# Shaping a minibinder against the methyltransferase RsmD

A methionine flanked by arginines marks the helical edge of this binding site, beside a patch of strands and loops. The target was RsmD, a 16S rRNA (guanine(966)-N(2))-methyltransferase from candidate-phyla bacteria, and the binder was a 63-residue minibinder. All structures and changes in binding described here were computed, not measured.

Target sequence: MIRLIGGDYKNHDIKTEHLLGKNTRPSSAIIRKSLFDLLGKIEGKRCLDLFAGSGVLGIEALSRKAKFVFFIDKDKSAIMQIKKNLNEMNFGNKSEVHNTDYRMALRALSKRNELFDIVFLDPPYRLTEAFDVINHIAGAGIMKKESVGVLLSNAKKHFGFENVEIIKDKLFTQTRITIFKGV

Starting binder: QDESIDDEEFDRYYALAERIAKERRENGEFKEKRGEGAREEEQEFEAALMQLLFAALALANNQ

Folding the sequences together gives this model.
């Protein structure tokens, strides 16, 4: 179970049974609270949760009155549980959930000319290619200049972000939160 | 020479999804009894294409 921190569903627990026996850990409540405090107003925004996992970042955004959230994950069990949670919370009309690799999702979204105000990037910790993810996003043309991206990364890894304007960068013991301008 | 098979596979799925969506439009599947504006029909066409495309990508992802 993961507890939502704010919005209309503050203190609601979302089910994460798809994570049982897996080596994945969702972002802590402290990290999620800090992330959304740094982002400010979510109401009316279109969001993309590109490595959804539990879906907690996108669901938190919906709880905070995001207009629409796309959820992407290559893990079918994650996607099935995200769909169940969204249905239970009556978020079906405010979401799309797709089981595919992030590169294929970006290509599909690019073909449709989808634009997002906020992009959540919580890739697997072993992914040392954060700049590759950002380059793929830039190539897809799915962000506006006033859009923001939120990257969660390992605190001990250094990433070069030469093509990216950093708005905020906050370091916790094991996690770094980086907010960057639309690419 | 070493072109990504995923890129060619994506293009095939997109073309298929687009062909099916176009056939649905030609068959009048996006017409409603009322309020068939060109904008509403285009929105339904794009939604159908996207749904078909993501469905195909999901099948490929789980092979």
């Amino acid at each position: 179970m993961i507890r939502l921190i704010g919005g209309d569903y503050k203190n609601h627990d979302i089910k994460t049974e798809h994570l049982l026996g897996k080596n994945t850990r969702p972002s802590s409540a402290i990290i999620r609270k800090s992330l959304f405090d740094l982002l400010g107003k979510i109401e009316g925004k279109r969001c993309l949760d590109l490595f959804a996992g539990s879906g907690v970042l996108g669901i938190e955004a919906l709880s905070r009155k995001a207009k629409f959230v796309f959820f992407i994950d290559k893990d079918k069990s994650a996607i099935m549980q995200i769909k169940k949670n969204l249905n239970e919370m009556n978020f079906g009309n405010k979401s799309e959930v797709h089981n595919t690799d992030y590169r294929m999702a970006l290509r599909a979204l690019s073909k449709r000319n989808e634009l997002f105000d906020i992009v959540f990037l919580d890739p697997p910790y072993r992914l040392t290619e954060a700049f590759d993810v950002i380059n793929h996003i830039a190539g897809a043309g799915i962000m506006k200049k006033e859009s923001v991206g939120v990257l969660l990364s390992n605190a001990k890894k250094h990433f070069g972000f030469e093509n990216v304007e950093i708005i905020k960068d906050k370091l916790f013991t094991q996690t770094r939160i980086t907010i960057f301008k639309g690419v | 020479q070493d072109e990504s098979i995923d890129d060619e596979e994506f293009d095939r799925y997109y073309a298929l999804a687009e062909r099916i969506a176009k056939e649905r439009r030609e068959n009048g599947e996006f017409k409603e009894k009322r309020g068939e504006g060109a904008r509403e029909e285009e929105q339904e066409f794009e939604a159908a294409l996207m749904q078909l495309l993501f469905a195909a990508l999901a099948l490929a992802n789980n092979q």

Each round was built on and compared with the best design so far, called the reference. Substitutions were always in the binder.

## Round 1: Leu57Val

Leu57, in the binder's second helix, packed against target Met104. Computationally, the binder carrying Leu57Val bound more favorably than the starting design and became the reference.

Valine kept the Met104 contact, but the pose shifted. Binder Ile5 and Asp6 gained backbone hydrogen bonds to target Arg107, and binder Asp11 moved its salt bridge from Arg107 to target Lys111, while some packing by binder Phe10 and Leu53 was lost. The shorter side chain may have let the binder settle differently.

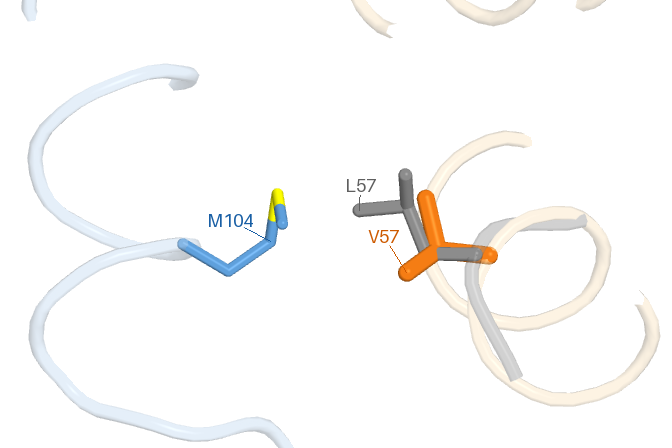
Leu57Val beside target Met104, with the old binder overlaid on the new pose, the old side chain gray, the new orange and target residues blue. The close-ups each come from a single predicted structure, whose polar contacts are dashed; the text follows the consensus of the predictions, so the two can differ.

## Round 2: Asp6Lys and Leu53Gln

Asp6, in the binder's opening loop, made a backbone hydrogen bond to target Arg107, while Leu53, in the second helix, only grazed target Ala108. The predicted verdict on Asp6Lys with Leu53Gln was a large loss, and both were discarded.

Gln53 hydrogen-bonded to target Arg112, but binder residues 5 and 6 both released Arg107, and binder Phe10 slid off target Met104 and Ala108. Repulsion between lysine and Arg107 was a plausible cause, although neither substitution was tested alone.

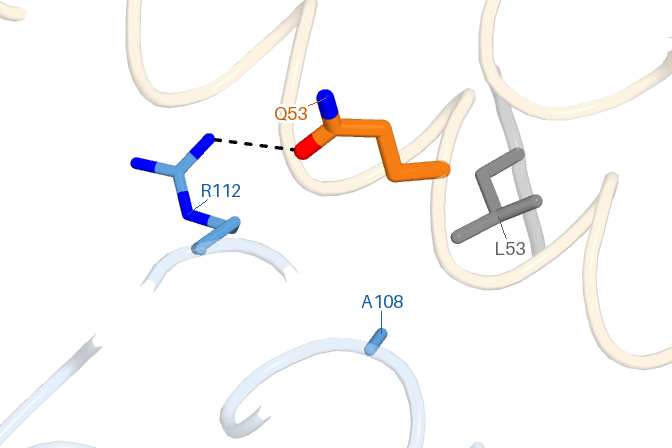
Leu53Gln with target Ala108 and Arg112.

## Round 3: Asp2Glu

Asp2, near the binder's amino terminus, had no lasting target contact. With Asp2Glu, predicted binding came out about equal to that of the reference, which was retained. Glutamate found no partner either, as suited a conservative change away from the interface.

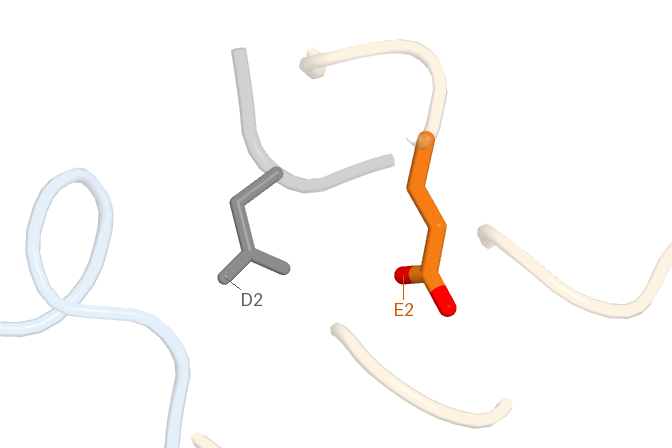
Asp2Glu, with the old binder overlaid on the new pose and no target residue close enough to draw.

## Round 4: Met50Phe and Gln51Asp

In the second helix, Met50 packed against target His98, Ala108 and Arg112, and Gln51 brushed His98. In silico, affinity improved with Met50Phe and Gln51Asp, and this variant became the reference.

Phe50 kept methionine's partners and also reached target Leu109, while Asp51 hydrogen-bonded to His98. The rigid ring probably filled the space between the target's strand and helix more fully, and the carboxylate offered histidine a good acceptor. Their contributions could not be separated.

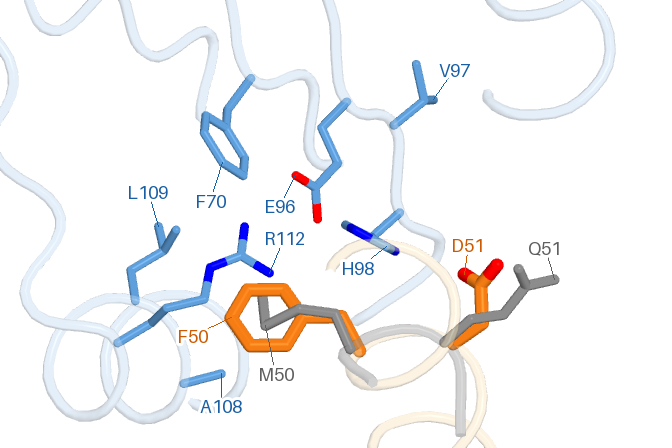
Met50Phe and Gln51Asp amid target residues including His98, Ala108, Leu109 and Arg112.

## Round 5: Asp6Ser and Ala47Ser

Asp6 bonded to target Arg107 through its backbone, and Ala47, in the second helix, rested against target Glu96. The variant with Asp6Ser and Ala47Ser was judged equivalent in predicted binding and was set aside.

Both serines preserved those contacts. Position 6 apparently did not need a negative charge, consistent with an interaction made by the main chain.

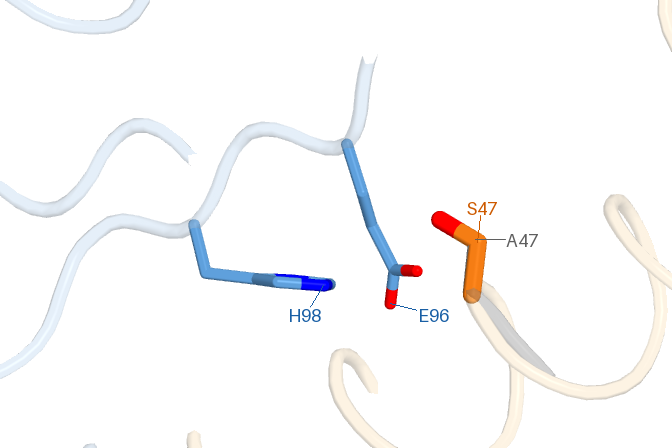
Ala47Ser with target Glu96 and His98.

## Round 6: Glu3Asp and Ala47Ser

Glu3, in the opening loop, formed a salt bridge with target Arg103 but lay near the like-charged target Asp101; Ala47 touched target Glu96. The variant with Glu3Asp and Ala47Ser was predicted to bind about as well, leaving the reference unchanged.

Ser47 stayed against Glu96, while the shorter Asp3 lost the bridge and only skimmed the target. Losing an attraction and a repulsion together may have balanced out.

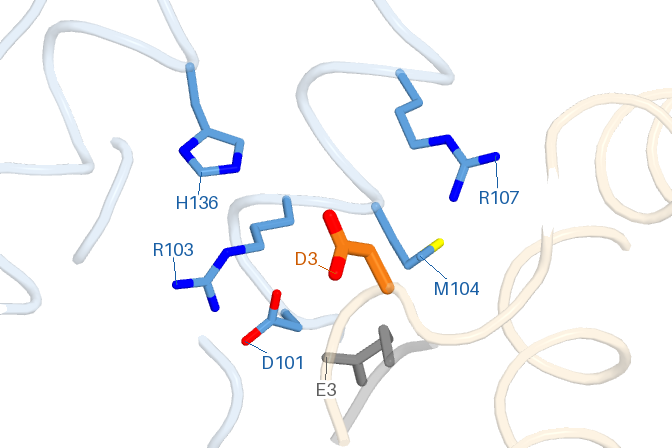
Glu3Asp near target Asp101, Arg103, Met104, Arg107 and His136.

## Round 7: Gln1Pro and Val57Ala

The terminal Gln1 lightly touched target Arg103, and Val57 packed against target Met104. Computationally, the binder carrying Gln1Pro and Val57Ala bound comparably to the reference and was not adopted.

Pro1 made no stable contact, but alanine still reached Met104. Together with round 1, this suggested that a small nonpolar side chain sufficed at position 57.

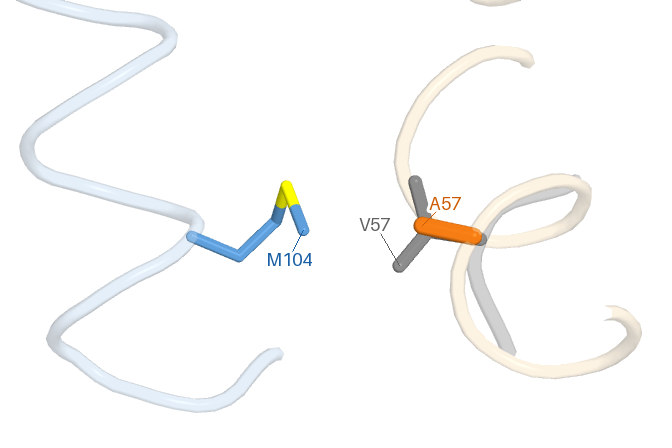
Val57Ala beside target Met104.

## Round 8: Glu46Lys

Glu46, in the second helix, packed against target Arg112, made a backbone hydrogen bond to it and lay near target Glu114. The predicted effect of Glu46Lys was neutral, so glutamate stayed.

Lysine kept both Arg112 interactions, which apparently did not depend on charge. The repulsion from Glu114 disappeared, as did binder Glu3's distant salt bridge.

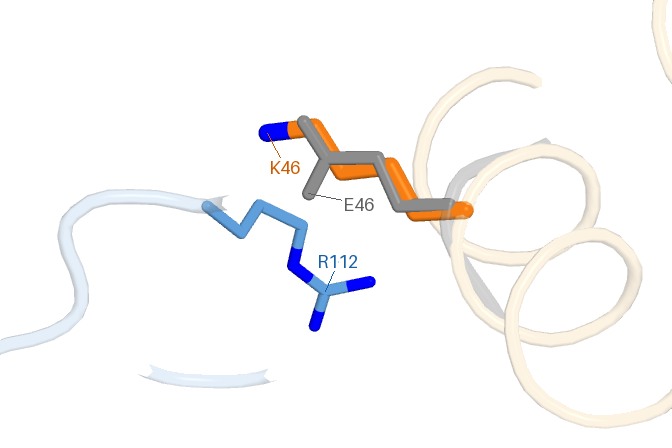
Glu46Lys beside target Arg112.

## Round 9: Glu3Asp

Glu3, positioned by target Arg103 and Asp101, was now changed alone. With Glu3Asp, computed binding came out level with the reference, which stood. Asp3 held no steady contact, strengthening the inference that this salt bridge added little overall.

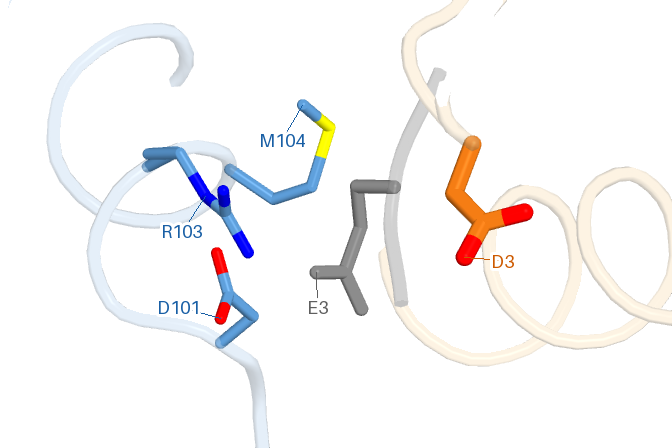
Glu3Asp near target Asp101, Arg103 and Met104.

## Round 10: Asp2Pro and Ala47Ser

In the current reference, Asp2 lay near target Asp101, and Ala47 met target Glu96. In silico, affinity with Asp2Pro and Ala47Ser was on par with the reference, and neither was kept.

Pro2 had no lasting contact, and Ser47 again lay against Glu96. The repulsion between the aspartates was probably too weak to matter.

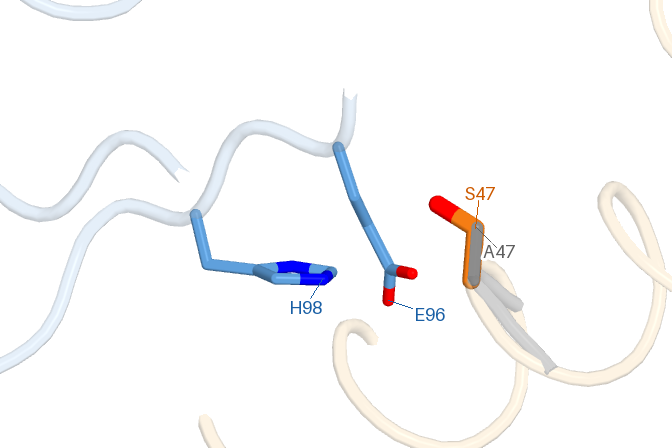
Ala47Ser beside target Glu96 and His98.

## Round 11: Gln1His and Glu3Asp

Gln1 grazed target Arg103, and Glu3 paired with its charge. The variant with Gln1His and Glu3Asp was judged equivalent in modelled binding and was not carried forward. Neither new residue engaged the target consistently, suggesting a loosely held terminus.

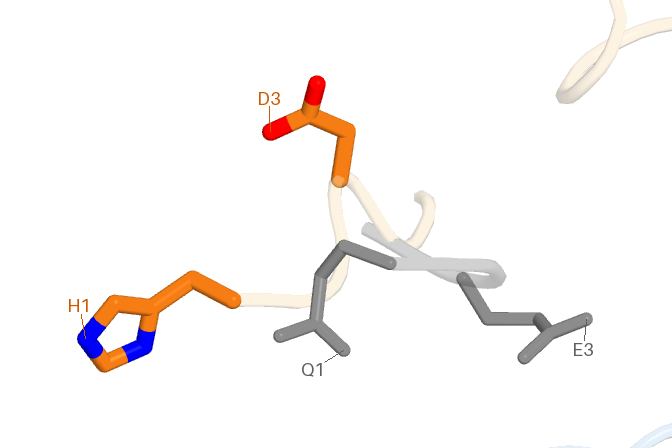
Gln1His and Glu3Asp, with the old binder overlaid on the new pose and no target residue near enough to draw.

## Round 12: Gln43Thr

Gln43, in the second helix, hydrogen-bonded to the backbone of target Gly92 and Ser95 and packed against target Asn93. The Gln43Thr variant was predicted to bind worse and was rejected.

Threonine made no stable contact. The neighboring binder loop also let go, with Glu36 leaving target Asn90 and Gly37 losing its backbone bond to Asn93. Though polar, threonine was probably too short to replace glutamine's amide as an anchor.

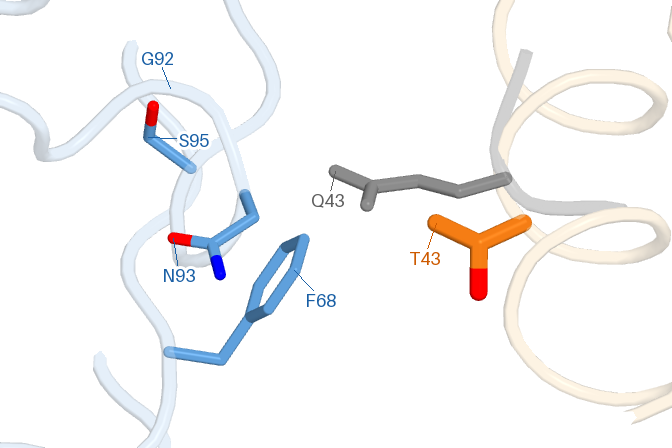
Gln43Thr with target Phe68, Gly92, Asn93 and Ser95.

## Round 13: Asp2Asn and Glu3Gln

Asp2 and Glu3 both lay near target Asp101, with Glu3 also bridging to target Arg103. Computationally, the binder carrying Asp2Asn and Glu3Gln bound comparably to the reference, which remained in place. Neither amide found a steady partner, and the two charges appeared dispensable.

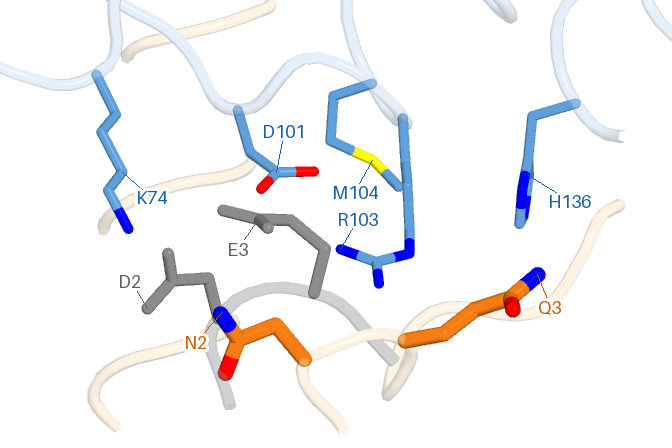
Asp2Asn and Glu3Gln near target Lys74, Asp101, Arg103, Met104 and His136.

## Round 14: Glu46His and Phe54Leu

Glu46 held target Arg112, while Phe54, also in the second helix, packed against target His98, Thr100, Met104, Ala105 and Ala108. The predicted verdict on Glu46His with Phe54Leu was a loss, and both were dropped.

Leu54 retained only Thr100, and His46 merely brushed target Glu96 and Arg112. Binder Phe50 left Arg112 and gained target Ala105. Leucine probably underfilled the space the ring had occupied, but the weakened hold at position 46 could also have contributed.

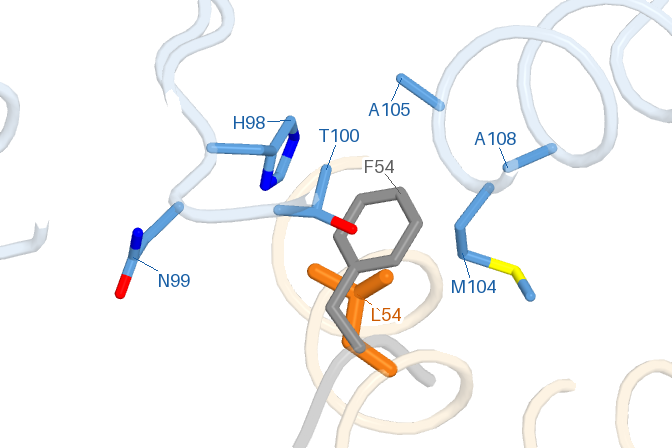
Phe54Leu with target His98, Asn99, Thr100, Met104, Ala105 and Ala108.

## Round 15: Lys31Arg

Lys31, in the loop between the binder's helices, had no persistent target contact. With Lys31Arg, predicted binding came out about the same, and the reference was kept. Arginine likewise stayed clear of the target. Binder Glu3 lost its salt bridge, for no evident local reason.

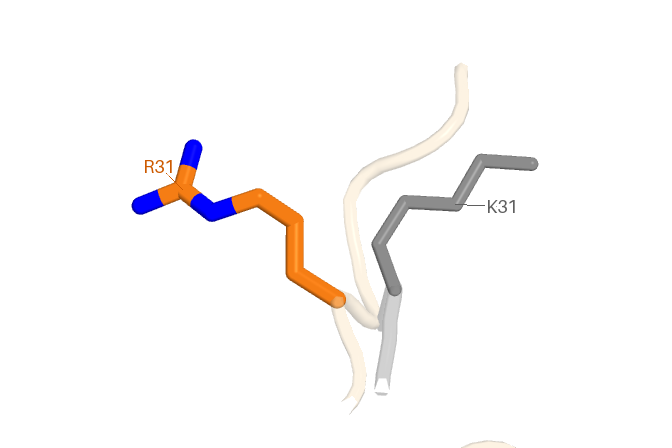
Lys31Arg, with no target residue close enough to draw.

## What the target wants from a binder

The best design came from round 4 and carried Leu57Val, Met50Phe and Gln51Asp. Its predicted binding was far better than that of the starting design, and its interface was modelled with confidence.

Final binder: QDESIDDEEFDRYYALAERIAKERRENGEFKEKRGEGAREEEQEFEAALFDLLFAAVALANNQ

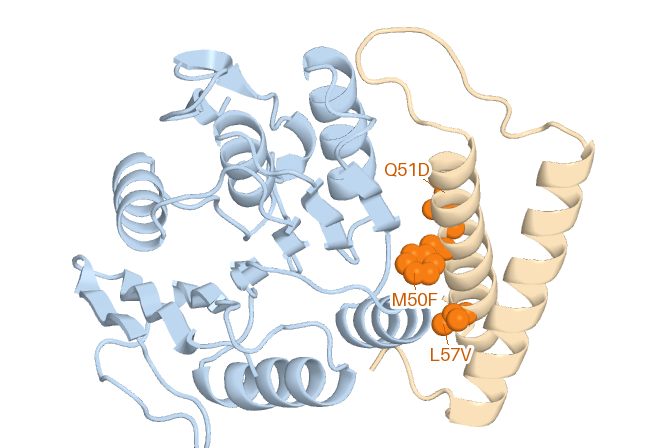
The final complex, with the target pale blue, the binder pale orange and side chains that differ from the start as orange spheres.

The predictions favored aromatic rings at binder positions 50 and 54, covering the target surface from His98 to Ala108 and Leu109. They favored a small nonpolar residue at 57 against Met104 and, alongside Phe50, an aspartate at 51 facing His98. At one edge, binder Gln43 supplied a long polar side chain that reached the backbone of target Gly92 and Ser95. At the other, binder Phe10 packed against the target helix, Asp7 and Asp11 paired with target Arg107 and Lys111, and residues 5 and 6 held Arg107 through their backbone.

Binder positions 1 to 3, 31 and 47 tolerated the changes tried, with no predicted gain. The predictions argued against shortening Gln43, against lysine at 6 combined with glutamine at 53, and against leucine at 54 combined with histidine at 46.